Nanobody variants against a Microbulbifer DUF3168 domain-containing protein

A tryptophan in a helix was the landmark of this site on the DUF3168 domain-containing protein from Microbulbifer, alongside a second helix and a phenylalanine-bearing loop. Every complex described here was modelled, and every binding outcome is a prediction rather than a measurement.

Target: MIEQSLTTWLRALGATSVRPLFLQVDDAMPGITYTPVAERSSLGIDGTPDTQVSQIQIDVWALSYNDVKSLAQSVMDLNGFAGDFSGLHVGLVEAARNFEDFDAETRRYRVSIDLTIYS

Starting nanobody: QVQLQESGGGVVGPGGSLRLACAFSGRVSDILFIAWFRQTPGEERDFVAAIVIRTGTISYGDFVEGRFTITRDNAKNTVNLQMNFLKPEDTADYYCAALARDSSGRPRAYWGQGTQVTVSS

A model of the two together, with the target as the first chain:
Amino acid sequence: MIEQSLTTWLRALGATSVRPLFLQVDDAMPGITYTPVAERSSLGIDGTPDTQVSQIQIDVWALSYNDVKSLAQSVMDLNGFAGDFSGLHVGLVEAARNFEDFDAETRRYRVSIDLTIYS
Amino acid sequence: QVQLQESGGGVVGPGGSLRLACAFSGRVSDILFIAWFRQTPGEERDFVAAIVIRTGTISYGDFVEGRFTITRDNAKNTVNLQMNFLKPEDTADYYCAALARDSSGRPRAYWGQGTQVTVSS
């Protein structure tokens, strides 16, 4: 559910390839990988699940520095989102930059972004 | 507030073409992307195509396979979807959607009312 909605929105933001965990060798750039890090539920007054909190690492990959920074900024623009996320109610999305690097073997730039989604 | 209005839906035979239009209002600087989605009854909305307003970057859903083209007319504040080589499985309600900042600066999703496309044999 959340992964399908997230993938859809990352594609709409300009990612050509969106994959869990890692990109394939032939995946088109710019690409995004997402890695679920943690998931927890808070409980309501009656002990039933009330809010789900999902922590997802988003890695933005591109062949040029300008392209990776541009797509990363579009992902960062999700910070503060609330509402209907393709059938998933989202109370809040928080986005924070984590780190940047360059993978010399694949010659790809990366910007890592931490998403926290309260749903 | 961003407002969206779709037009151009209709009935067409297999292999035919239709052109959908999404007229949008509001401050362009508040809009992150404008996209087309489609939905058949009882199913979730499928991503069709999007254009990122700041960069002009275009993306398509996998099922499009080169048959649809999204374009933007800056002068008319419209985003158009040219649909060619239509198949019966393309039958759906097509929705224009925007991700845009509200008056407090928070990103929100906005949806149009939808326009029906029917591809009948």

Numbering is sequential along each chain, with no antibody scheme applied. In the starting complex, the binder's Phe33, Leu99 and Ala109 gathered around target Trp9, and framework Phe37 and Phe47 lay along the same helix. The binder's Pro107 rested on the target loop from Leu78 to Phe81. Each change was made in the binder, on the best design so far, called the template.

Variant 1. In the modelling, p.Leu32Tyr/p.Ala50Arg/p.Leu99Arg appeared to compromise binding severely. Leu32 in CDR1 had touched target Asp77, Ala50 in CDR2 had met Ala12, and Leu99 in CDR3 had covered Trp9 and Phe81. The variant had no reliable pose. Arginines at nonpolar contacts were a plausible cause, though no change was isolated.

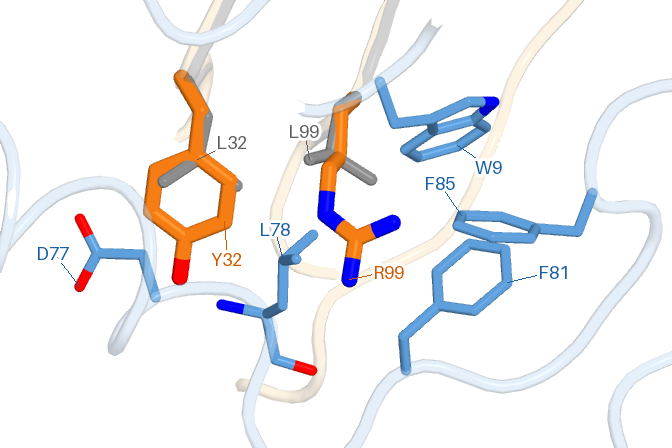
Changes p.Leu99Arg and p.Leu32Tyr, overlaid on the template's pose near target Trp9, Asp77 and Phe81, with old side chains gray, new ones orange and target residues blue. Here and below, any dashes link polar atoms that lie close in one sampled model; the description keeps to bonds found in a majority of the models.

Variant 2. Much weaker binding was computed for p.Ser59Thr/p.Leu99Phe/p.Ala109Gly. Ser59 in CDR2 had hydrogen-bonded to the backbone of target Arg11, while Leu99 and Ala109 in CDR3 had shared Trp9 and Phe81. No convincing complex emerged. Added bulk at 59 or 99, or the missing methyl at 109, could each have spoiled the fit.

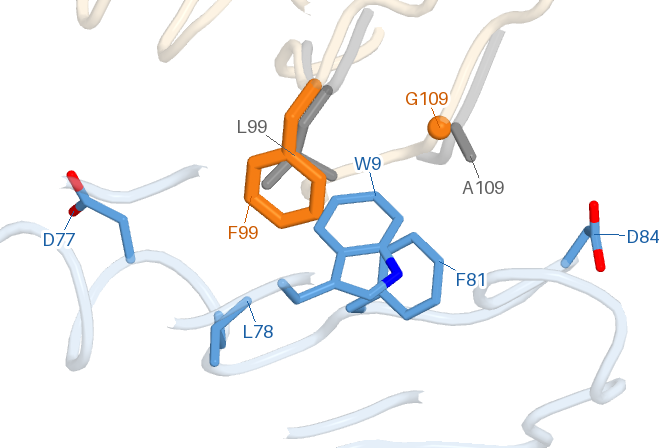
Changes p.Leu99Phe and p.Ala109Gly near target Trp9 and Phe81.

Variant 3. The model indicated that p.Ser59Arg weakened the interface. The serine's bond to the target Arg11 backbone disappeared. The arginine reached further, lying against Gly14 and Thr16 and hydrogen-bonding to Thr16 and the backbones of Gly14 and Ala15. These new contacts apparently did not compensate for losing the short hydroxyl bond.

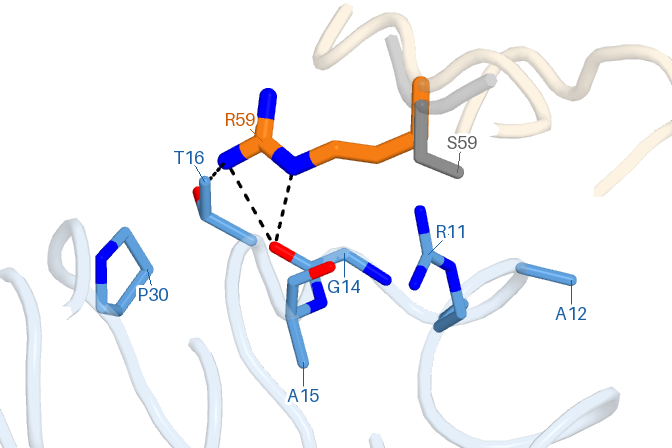
Change p.Ser59Arg near target Arg11, Gly14, Ala15 and Thr16.

Variant 4. With p.Ser59Asp, the nanobody was predicted to be a far weaker binder, and its placement became uncertain. Aspartate might seem a natural partner for target Arg11, but the serine had bonded to that residue's backbone. A carboxylate ordinarily cannot donate a hydrogen bond, which may explain the loss.

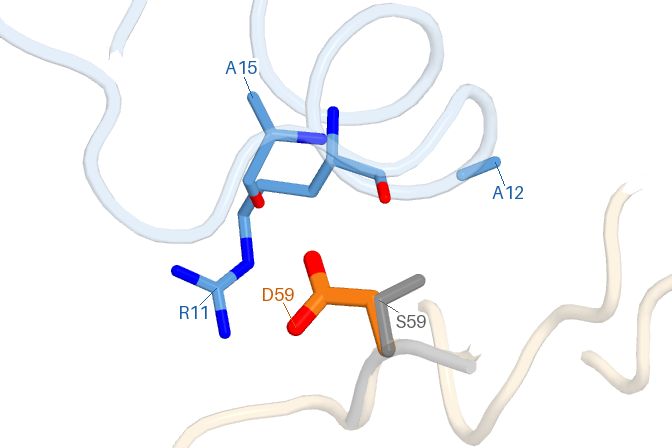
Change p.Ser59Asp near target Arg11 and Ala12.

Variant 5. Predicted affinity following p.Ala109Leu turned out higher, and this variant became the template. The CDR3 residue touched target Trp9 and Phe81 both before and after. The larger aliphatic side chain probably filled the space beside those rings more completely.

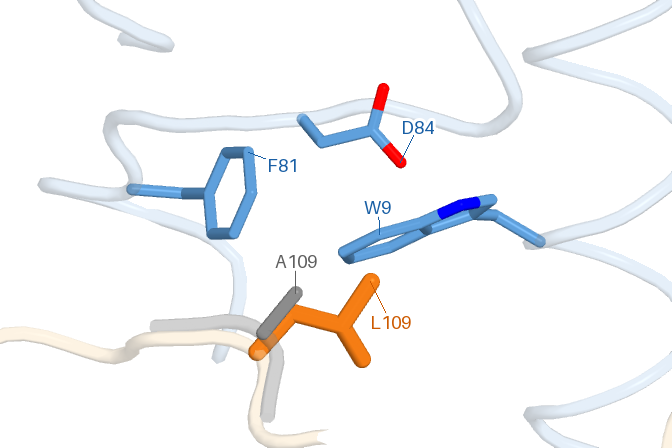
Change p.Ala109Leu beside target Trp9 and Phe81.

Variant 6. By the calculation, p.Arg54His/p.Thr57Tyr/p.Pro107Asn appeared to damage binding badly. Arg54 in CDR2 had touched target Gln73 and hydrogen-bonded to Ser74 and the Ser70 backbone. Thr57 had only grazed Gly14, whereas Pro107 in CDR3 had lain along Leu78 to Phe81. With no dependable pose, lost arginine reach and lost proline packing both remained possible explanations.

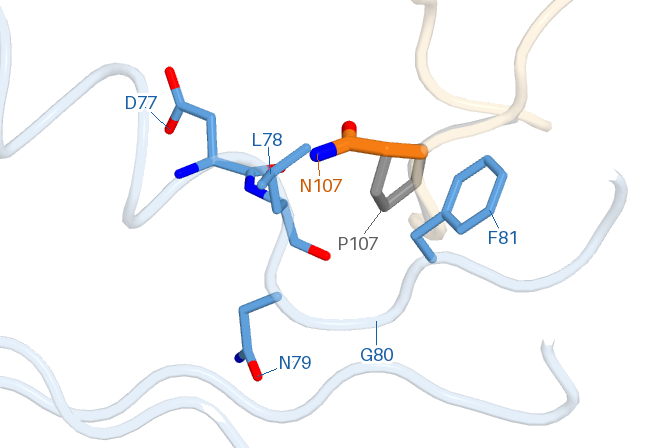
Change p.Pro107Asn, overlaid on the template's pose beside target Leu78 to Phe81.

Variant 7. The computed result for p.Phe33Tyr was much weaker binding. This CDR1 residue kept target Leu13 but lost Ala12. The binder's Leu109 also left Trp9, and both it and Phe37 picked up target Phe85. The added hydroxyl may have been hard to accommodate on this nonpolar patch, shifting the surrounding packing.

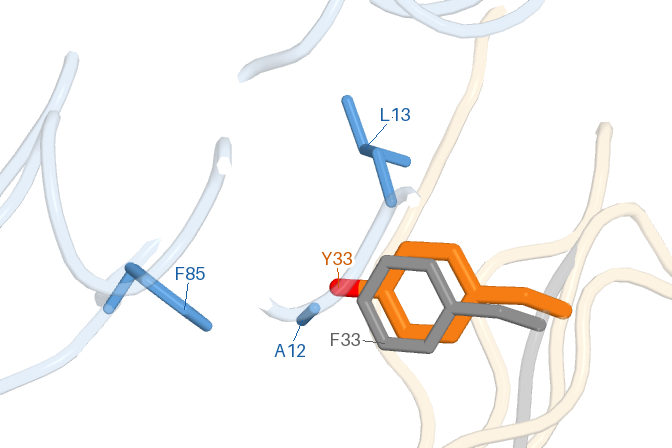
Change p.Phe33Tyr near target Ala12, Leu13 and Phe85.

Variant 8. According to the model, p.Phe33Asn/p.Pro107Asp/p.Arg108Trp greatly weakened the interface, leaving no trustworthy pose. Phe33 had covered target Ala12 and Leu13, Pro107 had sat against Leu78 to Phe81, and Arg108 in CDR3 had just brushed Phe81 and Ala82. Polar replacements at the packing positions were likely costly, although the tryptophan could also have contributed.

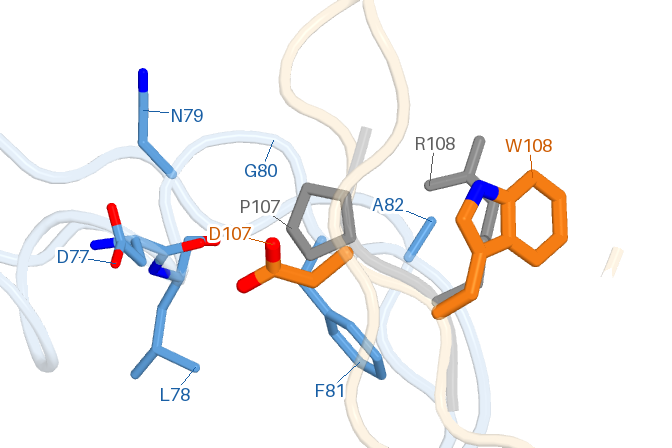
Changes p.Pro107Asp and p.Arg108Trp, overlaid on the template's pose near target Leu78 to Ala82.

Variant 9. The combination p.Val52Ile/p.Leu99Thr/p.Pro107Gly left a much poorer predicted binder, with no settled complex. Val52 in CDR2 had contacted target Leu13, Leu99 had met Trp9 and Phe81, and Pro107 had lined the Leu78 to Phe81 loop. Threonine and glycine offered less nonpolar surface, and glycine may have loosened CDR3, but their effects could not be separated from the isoleucine's.

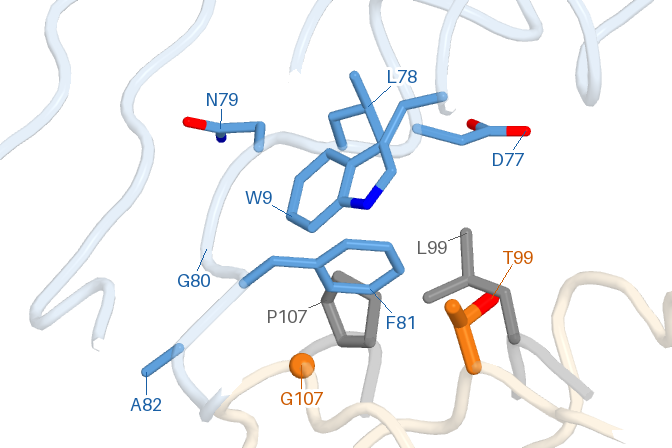
Changes p.Pro107Gly and p.Leu99Thr near target Trp9 and Leu78 to Phe81.

Variant 10. Modelled affinity after p.Arg54Thr/p.Leu99Phe/p.Pro107Ile was far lower, and the pose was unresolved. Threonine was probably too short to reproduce Arg54's bonds to target Ser70 and Ser74. The other changes kept nonpolar side chains facing Trp9 and the Phe81 loop but altered their shapes, so any of the three could have been responsible.

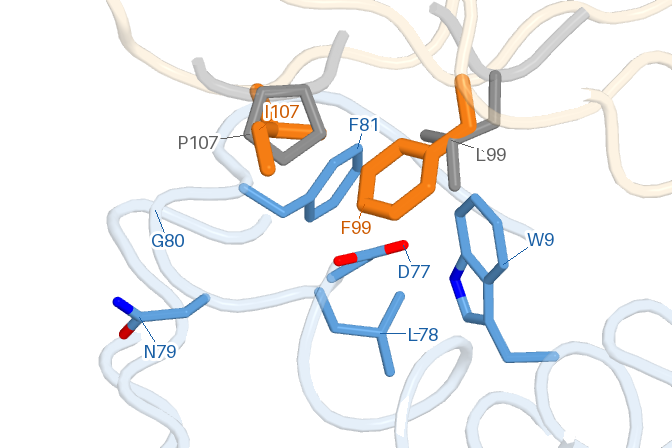
Changes p.Pro107Ile and p.Leu99Phe near target Trp9 and Leu78 to Phe81.

Variant 11. In the prediction, p.Pro107Arg appeared to undermine binding sharply. The proline's fit against target Leu78, Asn79, Gly80 and Phe81 gave way to no credible pose. This single change suggested that the compact ring, or its restraint on the CDR3 backbone, mattered, in keeping with every earlier replacement there.

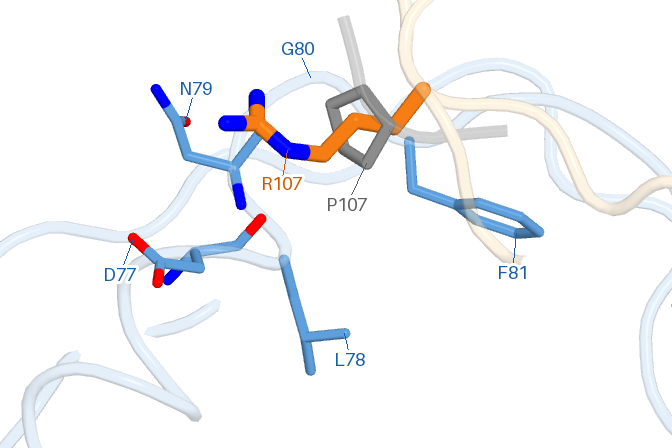
Change p.Pro107Arg beside target Leu78 to Phe81.

Variant 12. For p.Ser59Phe, computed binding was far weaker, and the nanobody could not be placed reliably. Phenylalanine removed the hydroxyl that had bonded to the target Arg11 backbone and added bulk. Taken with the arginine, aspartate and threonine variants, this pointed to a need for a very small hydrogen-bond donor.

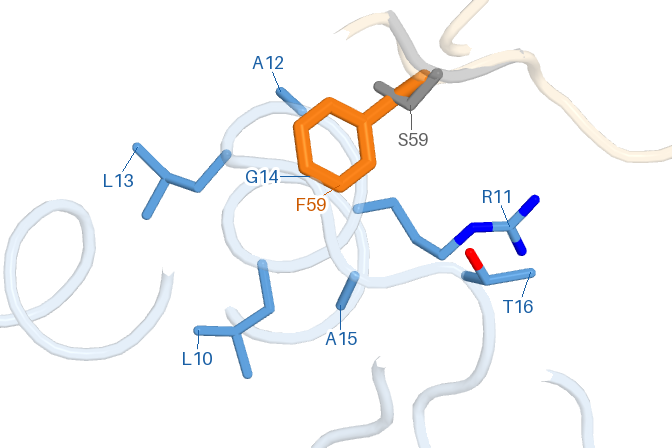
Change p.Ser59Phe, overlaid on the template's pose near target Arg11, Ala12 and Gly14.

Variant 13. The model had p.Arg106Leu strengthening the interface, and it was carried forward. This CDR3 arginine had bonded to the target Gly80 backbone in the starting design, but in the template it only skimmed Gly80 and Leu92. Leucine made just a faint contact with Gly80, and the binder's Arg54 lost target Gln73. The contacts did not explain the gain.

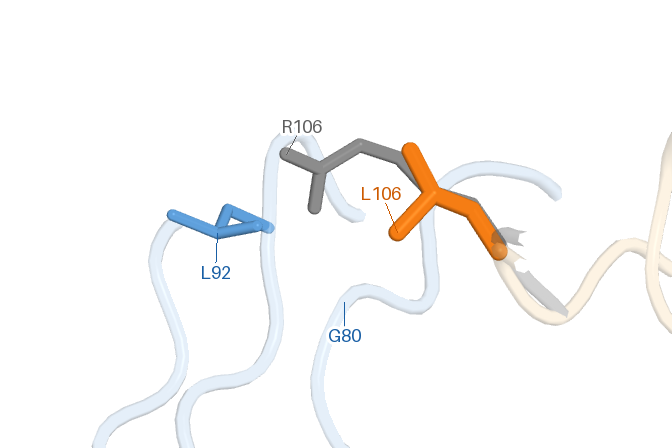
Change p.Arg106Leu near target Gly80 and Leu92.

Variant 14. After p.Ile53Met, the nanobody was expected to be about an equally good binder, and the template was retained. Neither side chain at this CDR2 position touched the target consistently, which fitted the neutral result.

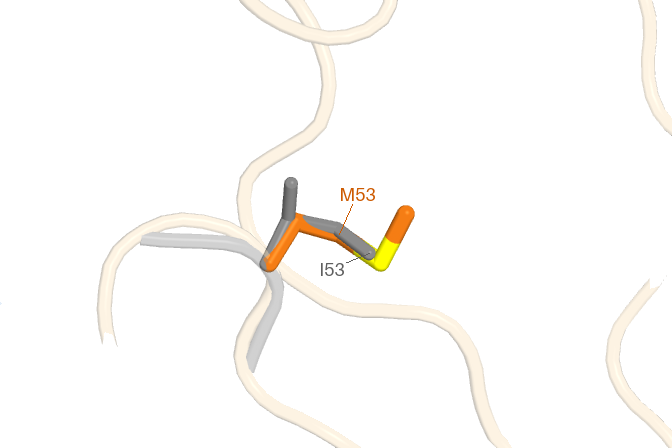
Change p.Ile53Met, with no target residue close enough to be drawn.

Variant 15. Predicted affinity following p.Arg101Asn came out lower. Arg101 in CDR3 had formed a salt bridge with target Asp77, whereas the short, neutral asparagine held no lasting contact. Elsewhere, Arg54 regained target Gln73 and Ser59 bonded to the Ala12 backbone, while Phe37 left Thr8 and Thr57 left Gly14. The missing charge pair was the simplest explanation.

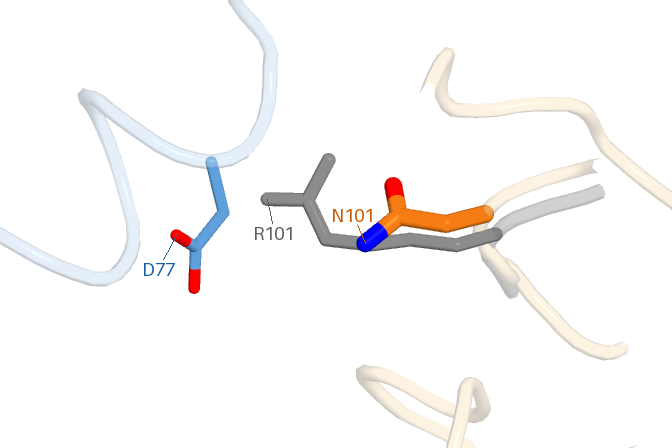
Change p.Arg101Asn near target Asp77.

Variant 16. In the modelling, p.Val28Ile/p.Phe33Leu/p.Ile53Met appeared to boost binding, and it became the template. Positions 28 in CDR1 and 53 made no persistent target contact before or after. Leu33 kept target Ala12 and Leu13 but gave up Trp9, which Phe33 had touched in this template. The binder's Leu99 also left Trp9 as Phe37 gained it, Arg54 recovered Gln73, and Thr57 lost Gly14. Repacking around the smaller leucine was a plausible cause, since p.Ile53Met alone had been neutral, but neither CDR1 change was tested separately.

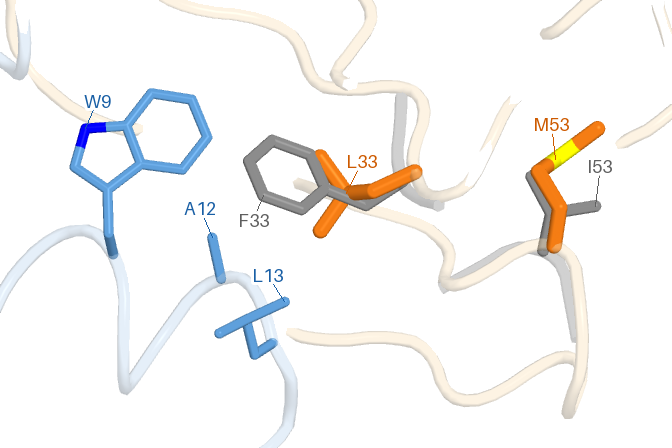
Changes p.Phe33Leu and p.Ile53Met, with target Trp9, Ala12 and Leu13.

The best design overall was variant 16, carrying p.Val28Ile/p.Phe33Leu/p.Ile53Met/p.Arg106Leu/p.Ala109Leu. Its interface was modelled with confidence, and its predicted binding was far better than that of the starting nanobody.

Final nanobody: QVQLQESGGGVVGPGGSLRLACAFSGRISDILLIAWFRQTPGEERDFVAAIVMRTGTISYGDFVEGRFTITRDNAKNTVNLQMNFLKPEDTADYYCAALARDSSGLPRLYWGQGTQVTVSS

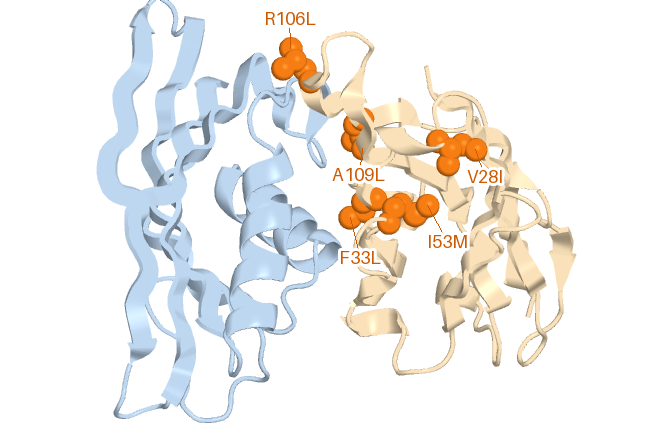
The whole final complex, with the target pale blue, the binder pale orange and side chains that differ from the start as orange spheres.

The predictions favored close-fitting nonpolar side chains over target Trp9, Ala12, Leu13 and Phe81. On the binder, that meant leucine at 109, proline at 107 and, on less direct evidence, leucines at 33 and 99. Framework Phe37 and Phe47 supported this patch but were never varied.

Around it, the predictions favored a small donor, Ser59, at the target's Arg11 and Ala12 backbone, and a positive Arg101 opposite Asp77. Arg54's bonds to Ser70 and Ser74 also looked worth keeping, though it was only changed in combination, as did the untested Tyr60 and Asp62 contacts with Arg11. Leucine was preferred to arginine at 106 for unclear reasons. The predictions argued against tyrosine at 33, bulk or charge at 59, replacing Pro107, and removing the salt bridge to Asp77.